Reshaping a nanobody against a bacterial DUF4258 protein

The surface this nanobody covers on its target, a bacterial DUF4258 domain-containing protein, is made of a helical stretch, the strands beside it and a few bordering loops. It mixes greasy side chains with charged ones. All structures and binding outcomes here come from prediction, and none has been measured.

The target sequence is MPVAASYLFEVSTPLGFLVRTTASYWALIEEKHPEIAGQQVEVQTCLRSPEQIRQSKQESTVYLFYRSRPPYHLCVIVKRLNDTGFVITCYVTDKIKEGDKIWPTSE

The starting nanobody is QVQLQESGGGLVEAGGSLRLSCLGSGLFLSLIELGWFRQAPGKEREFVASILSVGSATNYADSVKGRFTISRDNAKNTVYLQMSSLKPEDTAVYYCAGGAPYEEVVWGQGTQVTVSS

The predicted pose of the binder on its target:
């Protein structure tokens, strides 16, 4: 039986799983981070084509996707559950300090 | 199931200080970002501050920067909002909220803060 879930977007990531969010959750993100308002395309691009992905040291199912947004960076935080993930939050930052880099891989 | 309960609101004179608490129960650590929002009568709800559960990043609305501090104590399942230099325009119901797994949003019941001039 199909689930009556409606997603605002669902995108592939370089880690091989899909990431998605809903309209209601996205509205909360925009309220918490007004600099993200209207930036759905940029967030999707960051998930699809990040410049680097880091994994949280405190929670191994949490990933931080970074993409340049000069003079800052866009960070999209994702929680992976099984073979899918969902957006937890996103924001603009001047620093990339959290987690351990896991992608792209070196050699 | 995660539940959030605010406390610490009350009446305070302008220039005073107040500390709000948001006690979480259930899967509190699954809330990756927790935040405070407020709503004054006849106005739209507005963002106040947020803090990530993993790491130390905080975010503040421009109207409260330098006056409010958000913090968390994961051992106590609690997020705090320390408010100082309070102004009458800070009068509102303050809500704690966060994202839970599976794209759910969890809200507390709210605590009233009233700042007299």
């Amino acid at each position: 039986m199909p689930v009556a879930a409606s997603y605002l977007f669902e995108v592939s990531t370089p880690l091989g799983f899909l990431v998605r969010t809903t309209a209601s959750y996205w509205a909360l993100i925009e309220e918490k981070h007004p600099e993200i308002a209207g930036q759905q395309v940029e967030v999707q691009t960051c998930l699809r084509s990040p410049e680097q992905i880091r994994q949280s040291k405190q929670e191994s199912t949490v990933y931080l996707f970074y993409r340049s947004r000069p003079p800052y960076h866009l960070c999209v935080i994702v929680k992976r559950l099984n073979d899918t993930g969902f957006v937890i939050t996103c924001y603009v930052t001047d620093k990339i300090k959290e987690g351990d880099k896991i992608w792209p891989t070196s050699e | 199931q995660v539940q959030l309960q605010e406390s610490g609101g009350g009446l305070v004179e302008a220039g005073g200080s107040l500390r709000l608490s948001c006690l979480g129960s259930g899967l509190f650590l699954s809330l990756i970002e927790l935040g405070w929002f407020r709503q004054a009568p006849g106005k739209e709800r507005e963002f106040v501050a947020s803090i990530l559960s993993v790491g130390s990043a905080t975010n503040y609305a421009d109207s409260v920067k330098g006056r409010f501090t958000i913090s968390r104590d994961n051992a106590k399942n609690t997020v705090y909002l320390q408010m100082s230099s309070l102004k009458p325009e800070d009068t509102a119901v303050y809500y704690c909220a966060g994202g839970a797994p599976y794209e759910e949003v969890v809200w507390g019941q709210g605590t009233q803060v009233t700042v007299s001039s």

Numbering is sequential along each chain, with no antibody scheme. At the start, the nanobody's framework residues F37, F47 and W107 lie against the target's helix around L28, E31 and K32, while its R45 forms a salt bridge with target E31. CDR1 and CDR3 touch both helix and strands, and CDR2 reaches toward target Q58 and I77. Each mutant is built from, and compared with, the working design, meaning the best one so far.

What does S56D do in CDR2, where the serine has no steady contact with the target? It is predicted to weaken binding and is dropped. The model finds no convincing pose, and the contacts do not explain why.

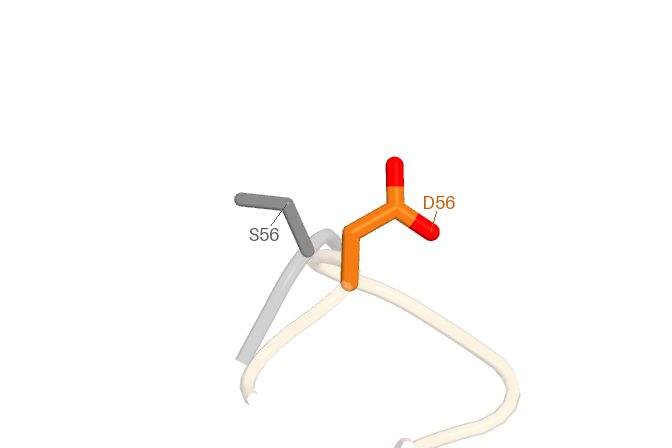
S56D, with the old side chain in gray and the new one in orange; target residues, blue in these close-ups, are too distant to appear here. These views use one predicted model apiece and draw its polar contacts as dashes; the text goes by what most predictions agree on, which may be fewer bonds.

How about E33P in CDR1? This glutamate forms a salt bridge with target K32 and hydrogen bonds with target H33 and T89. Computed binding goes down, and the glutamate stays. No reliable pose emerges, plausibly because proline offers none of that polar chemistry and also constrains the backbone.

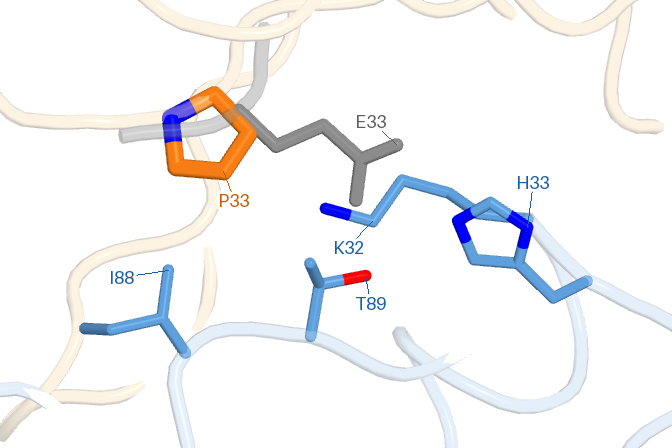
E33P beside target K32, H33, I88 and T89.

What happens with L52Y, at a CDR2 leucine resting on target I77 and Y91? The mutant is less likely to bind, by the model, and is set aside. It cannot be placed with confidence, perhaps because a rigid ring with a polar tip fits poorly where the leucine sits.

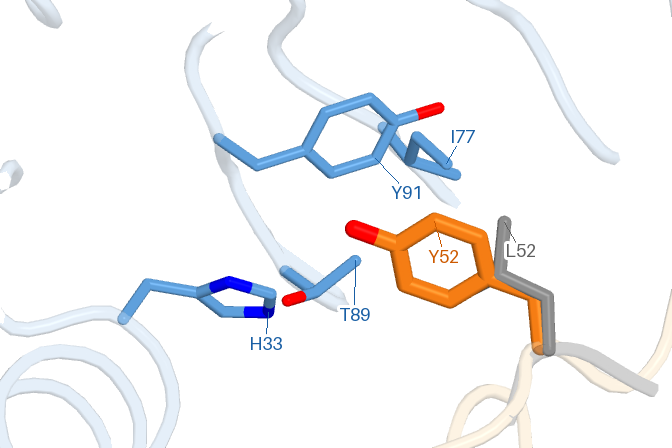
L52Y among target H33, I77, T89 and Y91.

How does E33Q/V54R/P101F fare? Besides the salt-bridging E33, it replaces a CDR2 valine lying against target Q58 and a CDR3 proline that grazes target F86. The result is a predicted loss, so none is kept. The pose is uncertain, and either the missing charge or the bulkier side chains could be responsible.

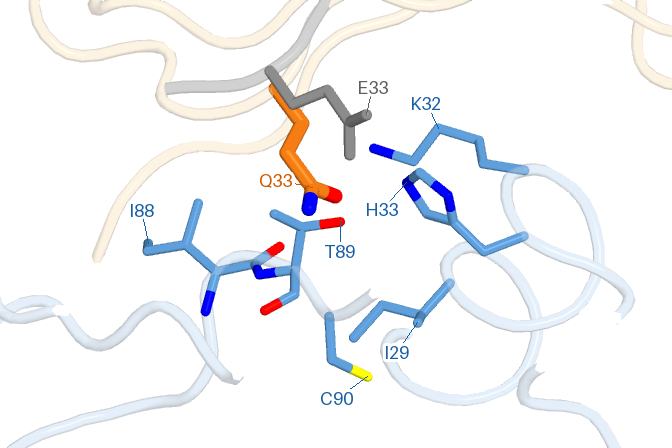
The E33Q swap near target K32, H33, I88 and T89.

And V54T alone, at that valine against target Q58? It is predicted to bind more weakly, and valine remains. Again there is no dependable pose. Threonine has nearly the same shape but trades a methyl for a hydroxyl, which suggests a preference for a nonpolar side chain.

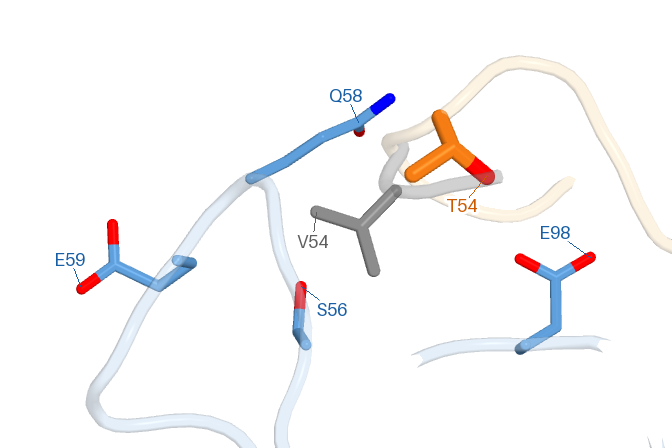
V54T with target S56, Q58, E59 and E98.

What comes of G55L next door, where the glycine's backbone hydrogen-bonds to target Q58? This swap is predicted to strengthen binding and enters the working design. The leucine settles on target V62 and I77, and the pose shifts. The nanobody's E33 leaves target T89 and gains a hydrogen bond to target Y25, while its P101 and Y102 pack against target F86. Covering a greasy patch that glycine cannot fill is a likely reason, though the rearrangement may contribute too.

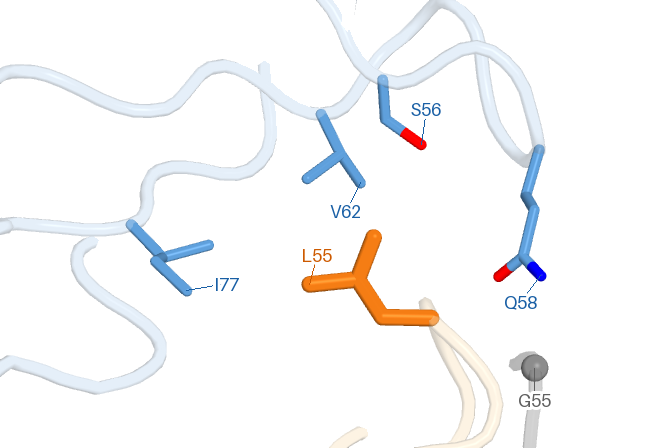
G55L near target S56, Q58, V62 and I77.

What does CDR3 make of Y102R/E103Q/E104D? The tyrosine now lies against target Y7, R20, L81 and F86, with hydrogen bonds to T84 and the G85 backbone. The nanobody's E103 skims target T22 and S24, and its E104 hydrogen-bonds to S24. Computed binding falls sharply, and all three are discarded. No trustworthy pose remains. An arginine might be repelled by target R20, but its effect cannot be separated from the others.

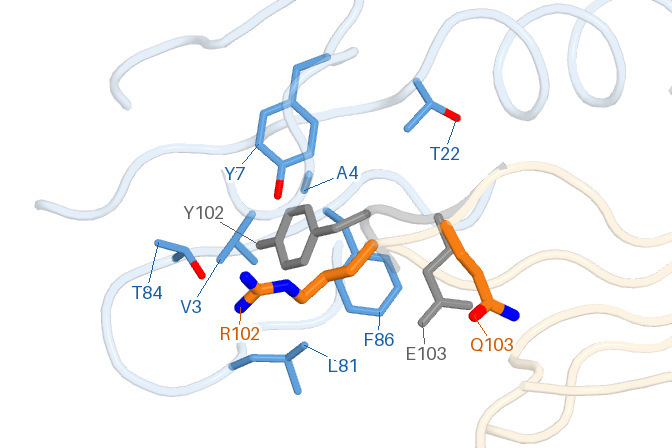
Y102R and E103Q with target Y7, T22, L81, T84 and F86.

Where does N59Q/G99R/E103L lead? All three original residues make only glancing contact: N59 with target K32 and H33, G99 with target Y25, and E103 with target T22 and S24. The predicted loss is large, and the working design stands. The model cannot settle on a pose. Arginine in place of glycine could crowd the interface or distort CDR3, though that is a guess.

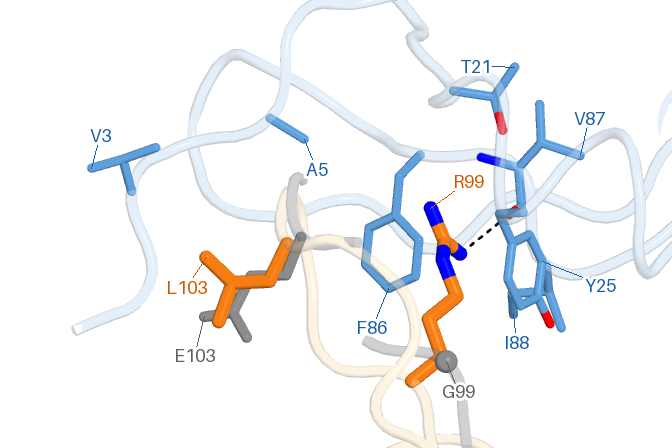
G99R and E103L near target A5, T21, Y25, F86 and I88.

What about Y102D by itself, replacing the ring that spans target Y7, R20, L81 and F86? The mutant is predicted to bind more tightly and becomes the working design. Aspartate still touches Y7 and forms a salt bridge with R20. That charge pairing appears to outweigh the lost packing and hydrogen bonds, a reminder that a residue with many contacts can still be improved on.

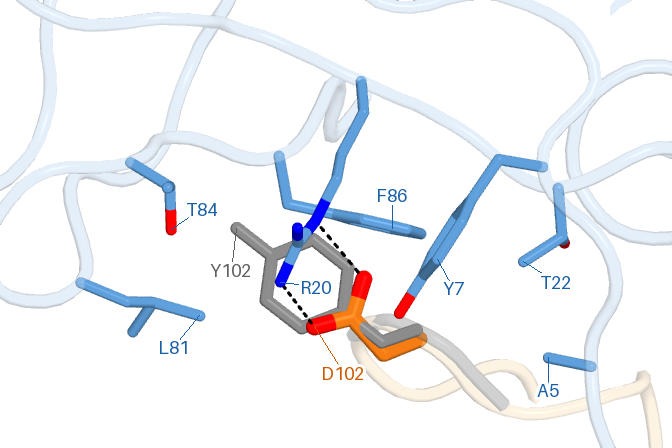
Y102D among target Y7, R20, L81, T84 and F86.

How does E33D/S56R/V105S compare? The nanobody's E33 pairs with target K32 and hydrogen-bonds to Y25, and its S56 brushes target Q58. Its V105 rests on target S24 and L28, with a backbone hydrogen bond to S24. Computed binding goes up, and all three swaps carry forward. D33 keeps the salt bridge and leans on Y25, R56 still only brushes Q58, and S105 adds hydrogen bonds to the side chain and backbone of S24. Elsewhere, the nanobody's D102 loses its packing on target Y7. The new bonds to S24 are an appealing explanation, but no swap is tested alone.

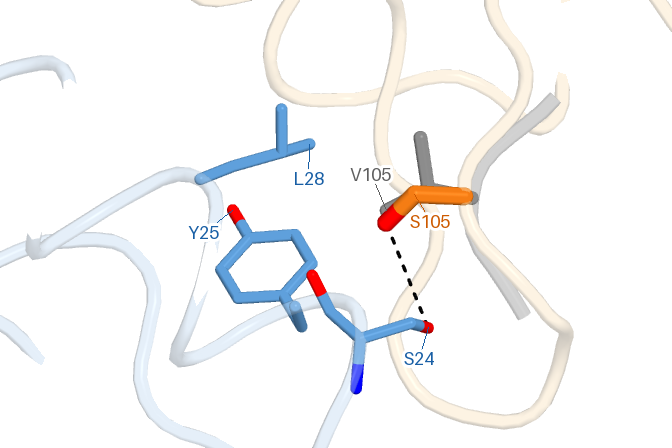
The V105S swap beside target S24, Y25 and L28.

What follows from L55T, at the leucine sitting on target V62? It is predicted to weaken binding greatly, so leucine stays. The mutant has no credible pose. Threonine is shorter and more polar, and probably cannot cover the same greasy spot.

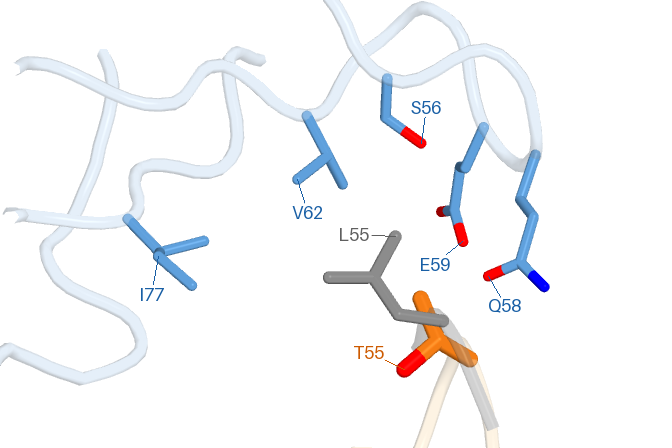
L55T with target Q58, E59, V62 and I77.

Does N59D matter, given the asparagine's light contact with target K32 and H33? Predicted binding is about the same, and the swap is not adopted. Aspartate stays just as peripheral and forms no salt bridge, so being near a lysine does not seem to be enough.

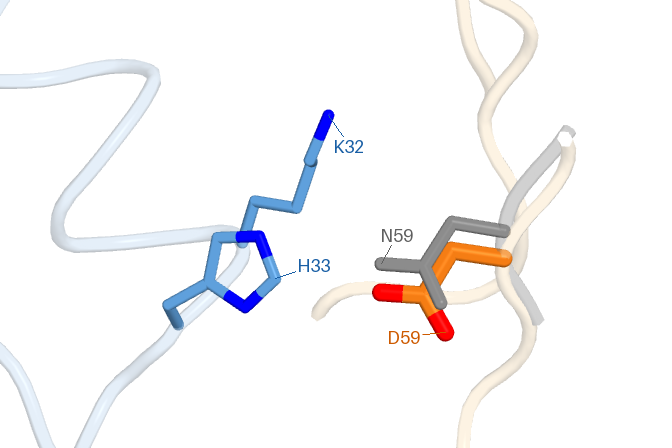
N59D near target K32 and H33.

What does I32L change in CDR1, where the isoleucine lies on target I88? Computed binding hardly moves, and isoleucine is retained. Leucine touches target Y25 and F86 instead, apparently trading one nonpolar contact surface for a comparable one.

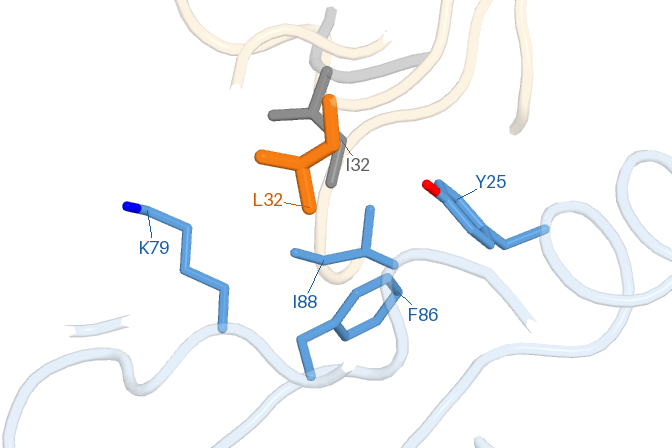
I32L among target Y25, K79, F86 and I88.

How do the three positions respond together in I32V/L55F/N59T? The nanobody's I32 covers target I88, L55 covers target V62, and N59 grazes target K32 and H33. This mutant is much less likely to bind, by the model, and is left behind. Yet V32 keeps I88, F55 reaches target S56, V62 and I77, T59 meets K32, and the nanobody's D102 regains target Y7. These contacts do not explain the loss. The phenylalanine may be too bulky, but it does not act alone.

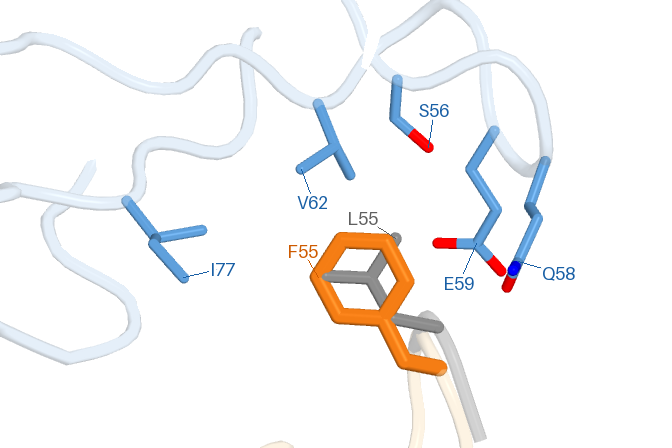
The L55F swap against target S56, Q58, V62 and I77.

What is the effect of L55P on the leucine that covers target V62? Computed binding drops steeply, and the swap is rejected. No firm pose is found. Proline is nonpolar, but it lacks leucine's reach and may bend CDR2 out of shape.

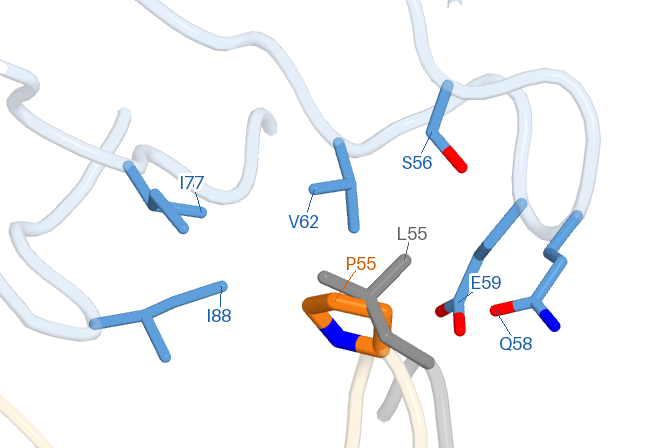
L55P near target Q58, V62, I77 and I88.

Does R56H make a difference, with the arginine only skimming target Q58? There is essentially no predicted change, so arginine remains. Histidine skims the same residue, suggesting that the arginine contributes little that is specific.

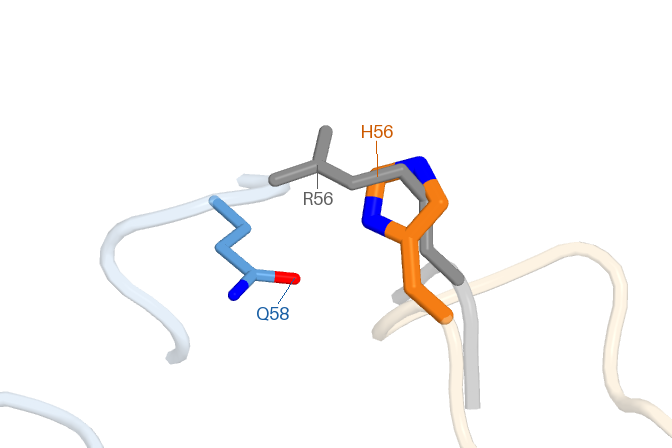
R56H beside target Q58.

And E103M, at a glutamate on the fringe of target A5, T22 and S24? Predicted binding stays level, and the working design is unchanged. Methionine makes only faint contact with T22 and S24, so this position seems to need neither charge nor extra grease.

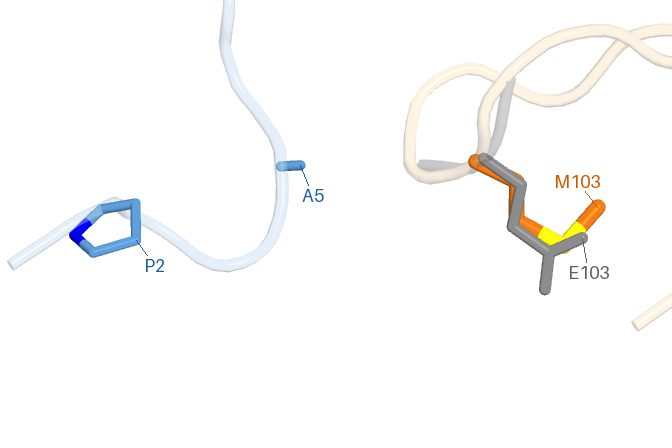
E103M with target P2 and A5.

What results from D33Q/S50Y/E104R? The nanobody's D33 leans on target Y25 and pairs with K32, its S50 just reaches K32, and its E104 brushes target A5 and S24. The mutant is predicted to bind far more weakly and is not kept. Q33 touches Y25, L28 and K32, with a hydrogen bond replacing the salt bridge. Y50 packs against target K32 and H33 and hydrogen-bonds to H33, while R104 stays marginal. Losing the charge pair may cost more than the added contacts repay, although any of the swaps could be at fault.

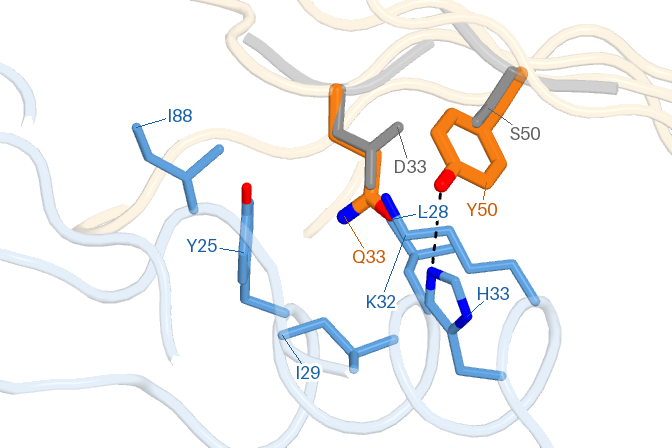
D33Q and S50Y near target Y25, L28, K32 and H33.

How does R56E/G98D/E104V turn out? Each original residue touches the target lightly: R56 at Q58, G98 at L28, and E104 at A5 and S24. The outcome is a large predicted loss, and none carries forward. The nanobody adopts a different pose, with D98 forming a salt bridge to target K79, E56 grazing target K32, and V104 without a steady partner. The new salt bridge probably cannot compensate for disturbing the earlier arrangement.

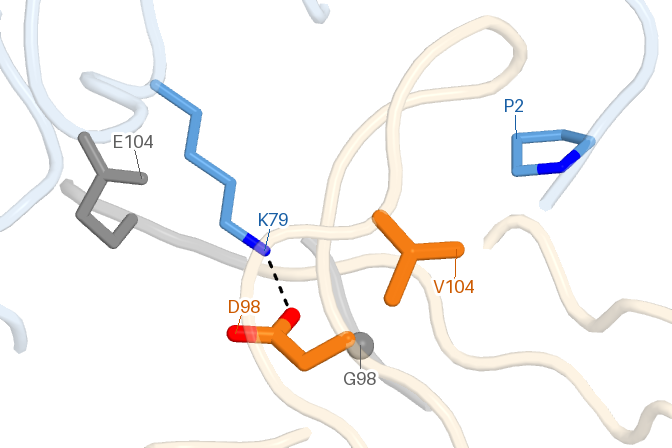
G98D and E104V with target P2 and K79.

The best design overall is therefore E33D/G55L/S56R/Y102D/V105S. It is predicted to bind much more tightly than the starting nanobody, with moderate confidence in the modelled interface.

Its sequence is QVQLQESGGGLVEAGGSLRLSCLGSGLFLSLIDLGWFRQAPGKEREFVASILSVLRATNYADSVKGRFTISRDNAKNTVYLQMSSLKPEDTAVYYCAGGAPDEESVWGQGTQVTVSS

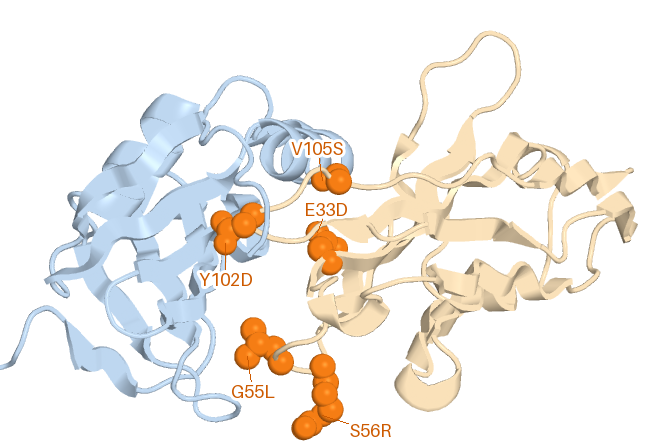
The whole final complex, with the target in pale blue, the nanobody in pale orange and the side chains that differ from the start as orange spheres.

For this target, the predictions favor a nonpolar center with well-placed acids around it. Leucine at nanobody position 55 covers target V62, supported by V54 and L52, which reach target I88. Either isoleucine or leucine serves at 32. Aspartate at 102 pairs with target R20, and an acid at 33 pairs with target K32. Serine at 105 hydrogen-bonds to target S24, though its benefit is seen only alongside other swaps. The nanobody's P101 rests on target F86, and its framework F37, R45, F47 and W107 hold the helix at L28, E31 and K32, although those framework positions are never varied.

The predictions argue against threonine or proline at nanobody position 55, threonine at 54, tyrosine at 52, proline at 33 and, in the starting design, aspartate at 56. With less certainty, since these come only in combinations, they also discourage glutamine at 33, phenylalanine at 55 and charged replacements for the glycines at 98 and 99. Positions 59 and 103 tolerate the single swaps tried but show no predicted gain. Throughout, the model appears to reward a side chain that suits its particular partner more than one that simply touches more of the target.